The target is a DUF1090 domain-containing protein from Pseudomonadota.

Target sequence: MKLAFKALLLVSLASPLYCAAQSKGCDAKRSSIEQEIAYARAHGNANRVDGLETALARLNANCTDESLKSEAQRKVAAAQKKLDERQHDLQKAKSEGKSAKKIAERQHKVDEAHADLERAQTEANE

Starting binder sequence: MSFLDRIREAKRIYATTDERREAYDEMERRARGNGLDPDDKDAYALLALFRIDPDLALDFLRR

Predicted starting complex, target first:
């Protein structure tokens, strides 16, 4: 049991990655809209500026880090359920002796659902 | 590019779940039914809100 390893891990946990995780919340969404506003202004599109400012106001009125975290967790749960269903379909096809072609089709749907789950998990931890 | 084309392009890119697909379908229905001008500020607001949070876009449409 080596305290040096644990002390190193504790320092890593307190380091700047914590700040990077916060950049994906409501502040990140706000910053994205603000960049689009700057672009629309530079190109003289007054209606787009006005629409983007309306969207920014709606985001500011409705977005909290808690609401985003809650939404992200619901999306992860939905993606996990879809993956479980595709895995069940694959196992059922194998147990019923379906053709290699049909099993490959089910496997492809599992792979798609798994990729969707990973994207949802990434968005939830950003 | 037309407003409906922009909605369809966004749908192709961002409708990765059933929930998002339904939101884009509702936006397309309202754009077609209401005759929204593609250069109107509300059209730009909807596209921006939908990219960020489909629930905010749906709330904006239901007004």
């Amino acid at each position: 049991m080596k305290l040096a390893f644990k002390a190193l891990l504790l320092v890593s946990l307190a380091s700047p990655l914590y700040c990077a995780a916060q950049s994906k919340g409501c502040d990140a969404k706000r910053s994205s809209i603000e960049q689009e506003i700057a672009y629309a202004r530079a190109h003289g599109n007054a209606n787009r500026v006005d629409g983007l400012e309306t969207a920014l106001a709606r985001l500011n009125a409705n977005c909290t880090d808690e609401s985003l975290k809650s939404e992200a967790q619901r999306k992860v749960a939905a993606a996990q359920k879809k993956l479980d269903e595709r895995q069940h379909d694959l196992q059922k096809a194998k147990s019923e002796g379906k053709s290699a072609k049909k099993i490959a089709e089910r496997q492809h749907k599992v792979d798609e659902a798994h990729a969707d789950l990973e994207r949802a998990q990434t968005e939830a931890n950003e | 590019m037309s407003f409906l084309d922009r909605i369809r392009e966004a749908k192709r890119i961002y409708a990765t779940t059933d929930e998002r697909r339904e939101a884009y379908d509702e936006m397309e229905r309202r754009a077609r039914g209401n005759g929204l001008d593609p250069d109107d500020k509300d059209a730009y607001a909807l596209l921006a809100l939908f990219r960020i949070d489909p629930d905010l876009a749906l709330d904006f449409l239901r007004r």

All structures and outcomes here are computed predictions, and no binding has been measured.

## Step 1: Tyr44Leu and Arg51Tyr

Binder Tyr44 hydrogen-bonds to target Asn45 and lies against Asn47 and Arg48, while binder Arg51 forms a salt bridge with target Glu36. Replacing both is expected to hurt. No reliable pose emerges, possibly because an aromatic ring at 44 and a charge pair are lost together. The starting design remains the parent sequence.

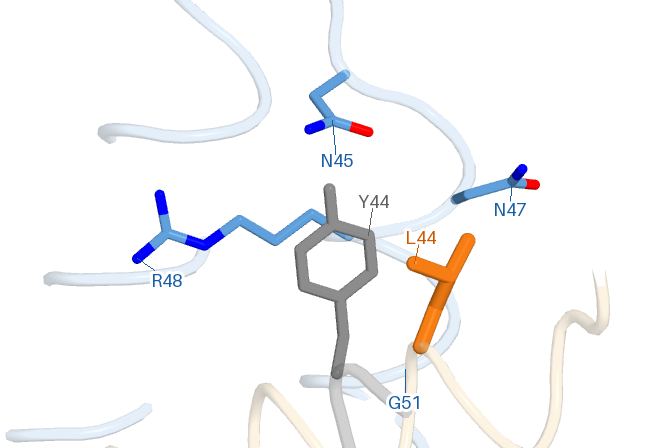
Tyr44Leu overlaid on the earlier pose near target Asn45, Asn47 and Arg48, with the old side chain gray, the new one orange and target residues blue. Only one of the repeated predictions is pictured each time, with dashes for its possible hydrogen bonds; some don't hold up in repeat predictions, and the text doesn't count them.

## Step 2: Lys41Pro and Ile52Val

In binder helix 3, Lys41 touches target Asp50, and Ile52 contacts target Lys29, Ile33 and Leu59. The variant is a better predicted binder and becomes the parent sequence. Pro41 adds target Asn47, while Val52 loses Leu59 but keeps the other contacts, including a backbone hydrogen bond to Lys29. Either replacement could be responsible.

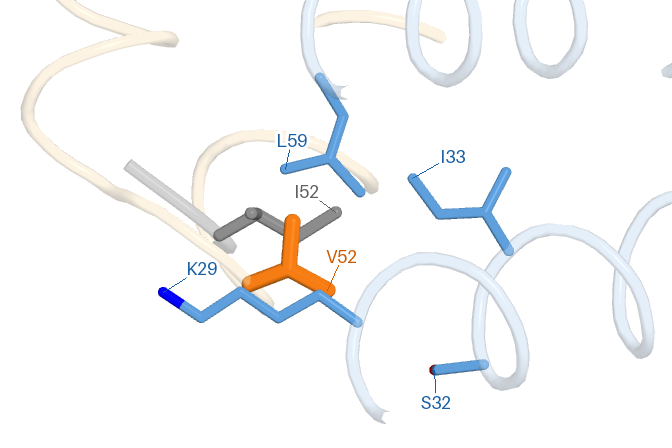
Ile52Val beside target Lys29, Ile33 and Leu59.

## Step 3: Pro41Lys

Binder Pro41 rests on target Asn47 and Asp50. Restoring lysine alone is predicted to weaken binding, so proline stays. Lys41 reaches only Asp50, suggesting that proline contributes through its extra contact or by stiffening the start of the helix.

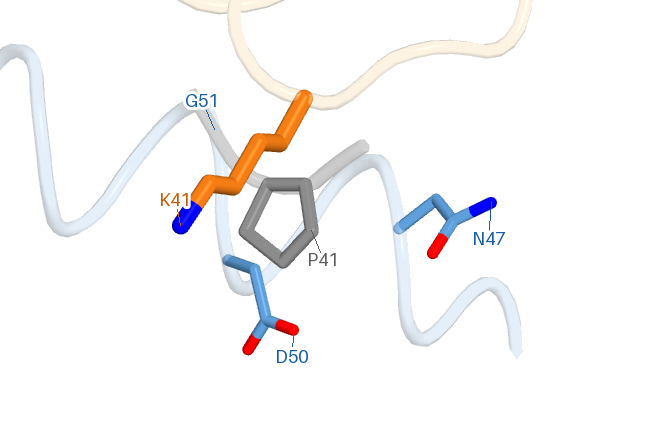
Pro41Lys beside target Asn47 and Asp50.

## Step 4: Val52Arg

Binder Val52 sits against target Lys29 and Ile33. Arginine is predicted to be severely damaging and is discarded. The complex has no dependable pose, and a long, positive side chain probably fits poorly in a partly hydrophobic site beside a lysine.

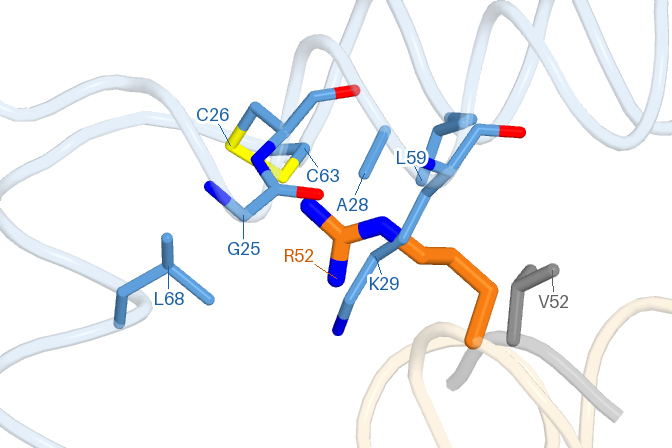
Val52Arg overlaid on the earlier pose near target Lys29 and Leu59.

## Step 5: Tyr44Trp and Phe50Leu

Binder Tyr44 contacts target Asn45, Asn47 and Arg48, whereas binder Phe50 has no steady partner. The pair is predicted to be advantageous and is carried forward. Trp44 retains Asn47 and Arg48 without the hydrogen bond to Asn45, Leu50 makes no steady contact, and binder Arg6 approaches the like-charged Arg48. The broader ring may pack better, although its effect is not isolated.

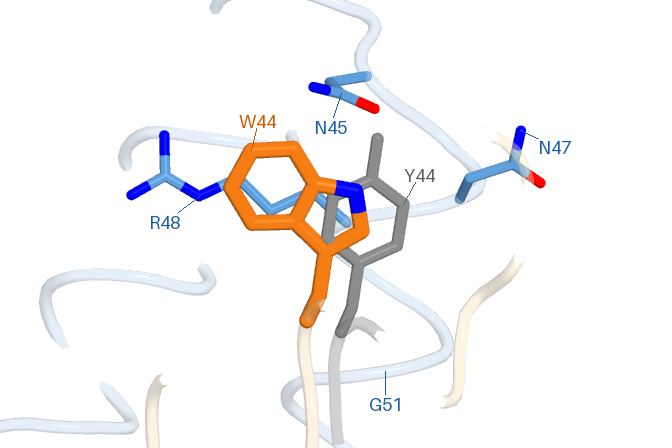
Tyr44Trp beside target Asn45, Asn47 and Arg48.

## Step 6: Arg51Lys

Binder Arg51 now hydrogen-bonds to target Ser32 as well as pairing with Glu36. The lysine variant is a poorer predicted binder and is dropped. It keeps the salt bridge but loses Ser32, so arginine's ability to engage two partners appears to matter.

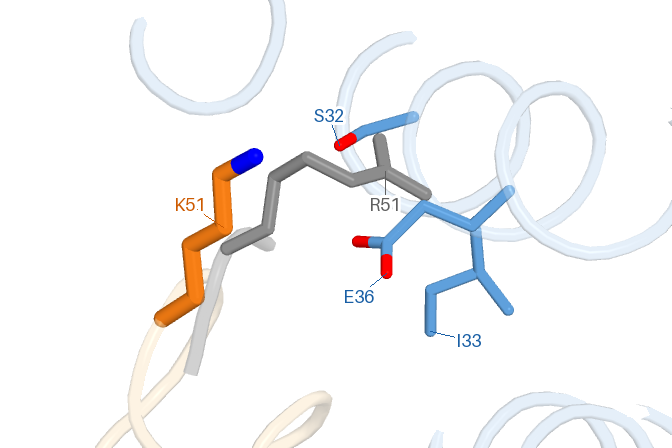
Arg51Lys beside target Ser32 and Glu36.

## Step 7: Ala45Ile

Binder Ala45 lies against target Gly51 and Thr54. Isoleucine is expected to hurt substantially, and alanine stays. No reliable pose is found, probably because the helices approach too closely at this glycine to admit a branched side chain.

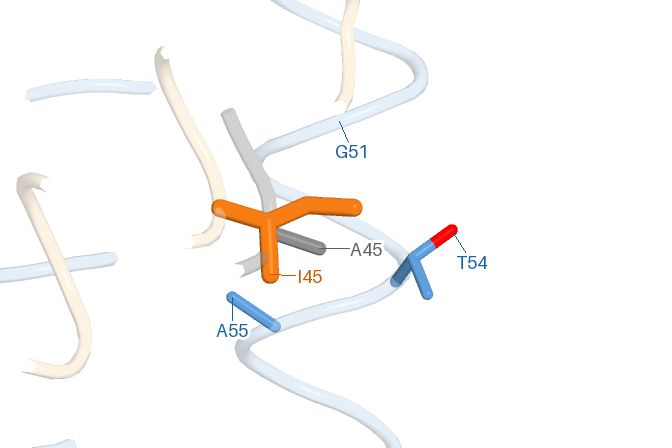
Ala45Ile beside target Gly51, Thr54 and Ala55.

## Step 8: Leu49Phe and Phe60Glu

Binder Leu49 touches target Ala55, and binder Phe60 touches target Thr54 and Arg58. The variant is predicted to bind more weakly and is set aside. Phe49 spreads across Thr54, Ala55 and Arg58, Glu60 finds no steady partner, and the pose shifts, costing binder Val52 its contacts with target Lys29. Added bulk at 49 or lost packing at 60 could explain this.

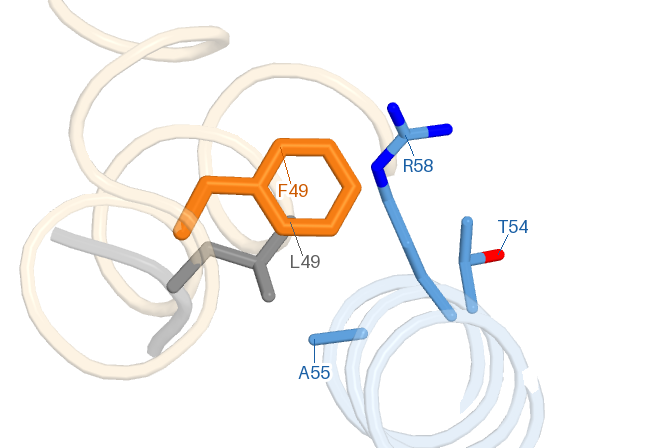
Leu49Phe beside target Thr54, Ala55 and Arg58.

## Step 9: Asp53Leu

Asp53, in the binder loop after helix 3, lies near the like-charged target Glu71. Leucine is expected to help and enters the parent sequence. Leu53 and Val52 now both meet target Leu59, while binder Leu56 and Phe60 lose some contacts. Exchanging charge repulsion for hydrophobic packing is the likely benefit.

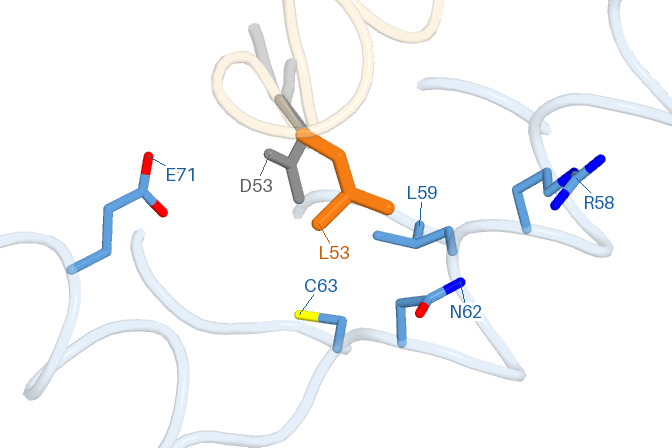
Asp53Leu beside target Leu59 and Glu71.

## Step 10: Asp18Lys and Arg51Ile

Binder Asp18, in helix 2, sits near the like-charged target Asp116, and binder Arg51 engages target Ser32 and Glu36. Together the replacements are predicted to be highly damaging, and neither is kept. The binder adopts a different pose in which neither new residue has a steady contact. Losing Arg51 is a plausible cause given step 6, but Lys18 may contribute.

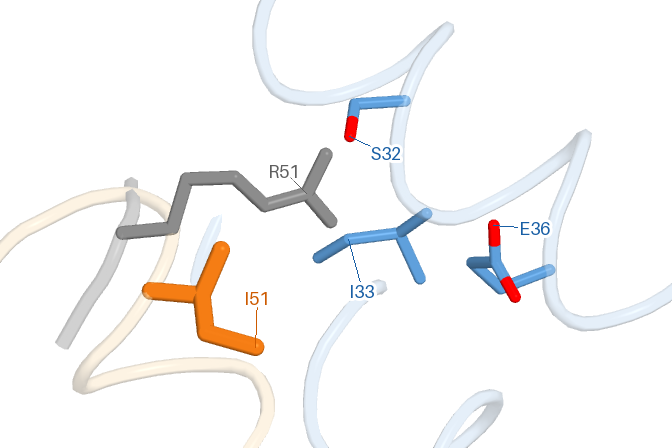
Arg51Ile beside target Ser32 and Glu36.

## Step 11: Asp18Glu and Glu19Leu

Binder Asp18 is close to target Asp116, and binder Glu19 grazes target Lys75. The replacements are predicted to be tolerated, without a gain, so the parent sequence stands. Glu18 just reaches target Arg119, Leu19 has no steady contact, and binder Asp55 loses its salt bridge with target Arg74. These peripheral contacts seem to have little net effect.

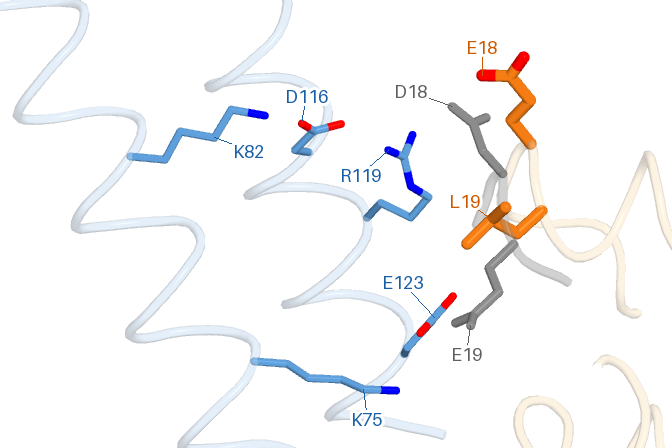
Asp18Glu and Glu19Leu near target Lys75, Asp116 and Arg119.

## Step 12: Val52Ile and Leu53Asp

Binder Val52 contacts target Lys29, Ile33 and Leu59, sharing the last with binder Leu53. Restoring both starting residues yields a much poorer predicted binder, which is discarded. Both positions lose Leu59, and Asp53 again sits near target Glu71. This supports the interpretation of step 9, though isoleucine's share is unresolved.

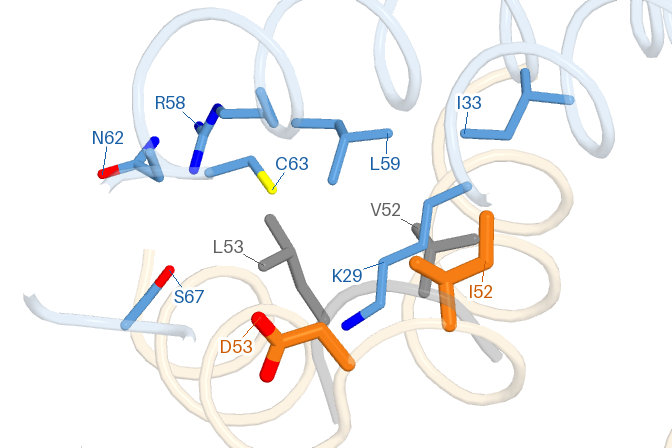
Val52Ile and Leu53Asp near target Lys29, Ile33 and Leu59.

## Step 13: Leu49Ile and Asp55Glu

Binder Leu49 touches target Ala55 and Arg58, while binder Asp55, in helix 4, lies against target Glu71 and pairs with Arg74. Predicted binding is essentially unchanged, and the parent sequence is retained. Ile49 keeps only Ala55, and Glu55 stays near Glu71 without the salt bridge. The contacts do not explain why these losses cost so little.

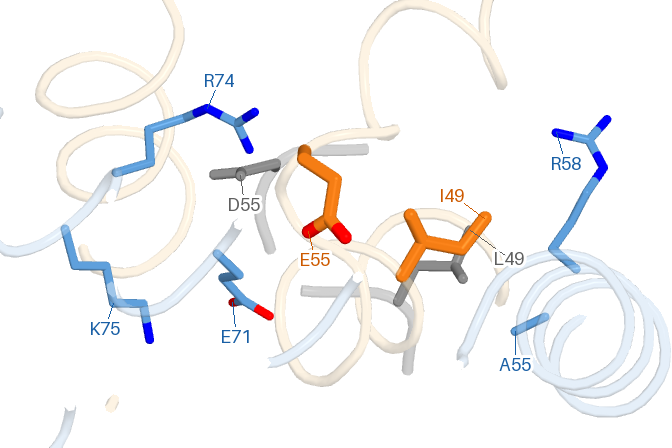
Leu49Ile and Asp55Glu near target Ala55, Arg58, Glu71 and Arg74.

## Step 14: Asp42Lys

Binder Asp42, in helix 3, has no steady target contact. Reversing its charge is predicted to be neutral and is not adopted. Lys42 also lacks a partner, which probably explains the indifference.

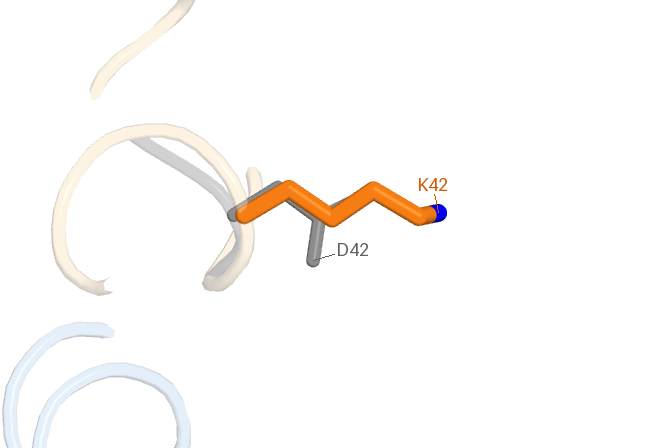
Asp42Lys, with no target residue close enough to be drawn.

## Step 15: Asp18Glu and Pro54Val

Binder Asp18 neighbors target Asp116, and Pro54, at the start of binder helix 4, rests on target Glu71. The variant is predicted to bind far more weakly and is dropped. It has no trustworthy pose. Since Glu18 is tolerated in step 11, the likelier cause is losing the proline, which may shape the turn into this helix.

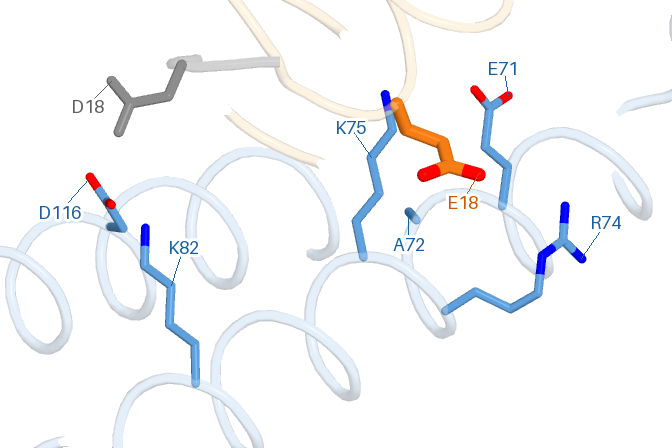
Asp18Glu overlaid on the earlier pose near target Lys75, Lys82 and Asp116.

## Step 16: Arg20Glu

Arg20, in binder helix 2, sits near the like-charged target Lys75. Glutamate is predicted to be advantageous and joins the parent sequence. It forms a salt bridge with Lys75, and binder Thr16, Thr17 and Asp18 gain contacts with target Arg119, Lys75 and Lys82, respectively. Turning repulsion into attraction probably lets this region settle against the target.

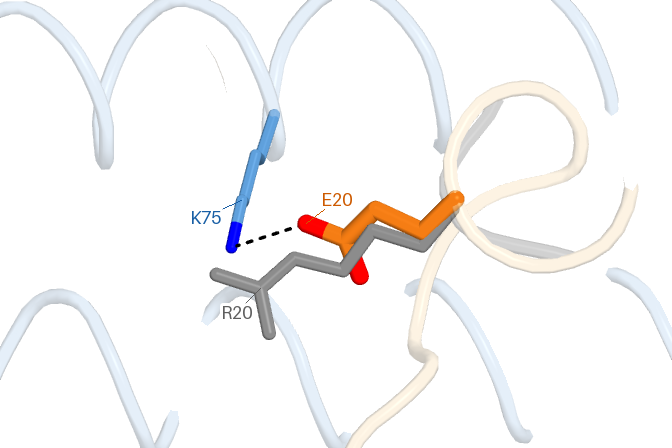
Arg20Glu beside target Lys75, with the old binder overlaid on the new pose.

## Step 17: Ala31Val and Leu56Val

Binder Ala31 has no steady target contact, and binder Leu56 touches target Arg58. The pair is predicted to be tolerated but no better, so it is not kept. Val31 remains without a partner, Val56 meets target Asn62 instead, and binder Arg6 and Thr16 lose their packing. These contacts appear to be adjustable.

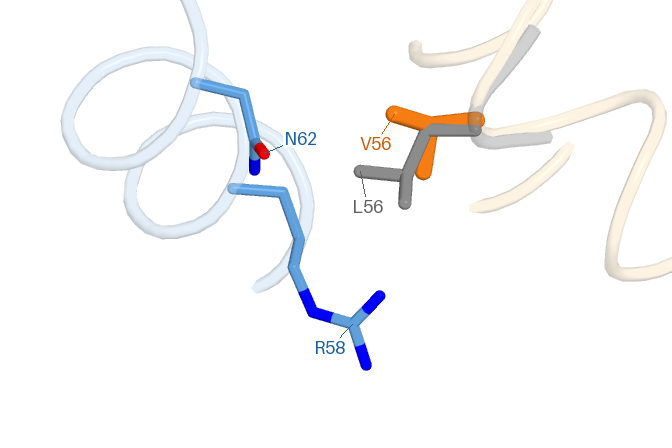
Leu56Val beside target Arg58 and Asn62.

## Final design and target preferences

The best design is the step 16 variant, a far better predicted binder than the start, with a confidently modelled interface. It carries Arg20Glu, Lys41Pro, Tyr44Trp, Phe50Leu, Ile52Val and Asp53Leu.

Final binder sequence: MSFLDRIREAKRIYATTDEEREAYDEMERRARGNGLDPDDPDAWALLALLRVLPDLALDFLRR

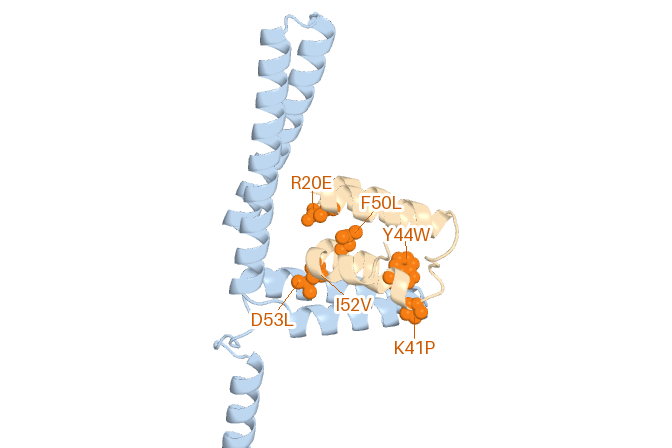
The final complex, with the target pale blue, the binder pale orange and side chains that differ from the start as orange spheres.

The predictions favor an interface centered on binder helix 3 and the following loop. They prefer proline at 41 against target Asn47 and Asp50, a small residue at 45 facing target Gly51, and arginine at 51 to engage target Ser32 and Glu36. Aliphatic residues at 52 and 53 suit the patch around target Ile33 and Leu59, and an acidic residue at 20 complements target Lys75. Evidence from paired replacements also points to an aromatic ring at 44 against target Arg48, leucine or isoleucine at 49, and proline at 54.

The predictions disfavor bulk at binder position 45, arginine at 52, and like charges opposite target Glu71 and Lys75 at positions 53 and 20. Even the conservative exchange of arginine for lysine at 51 is best avoided.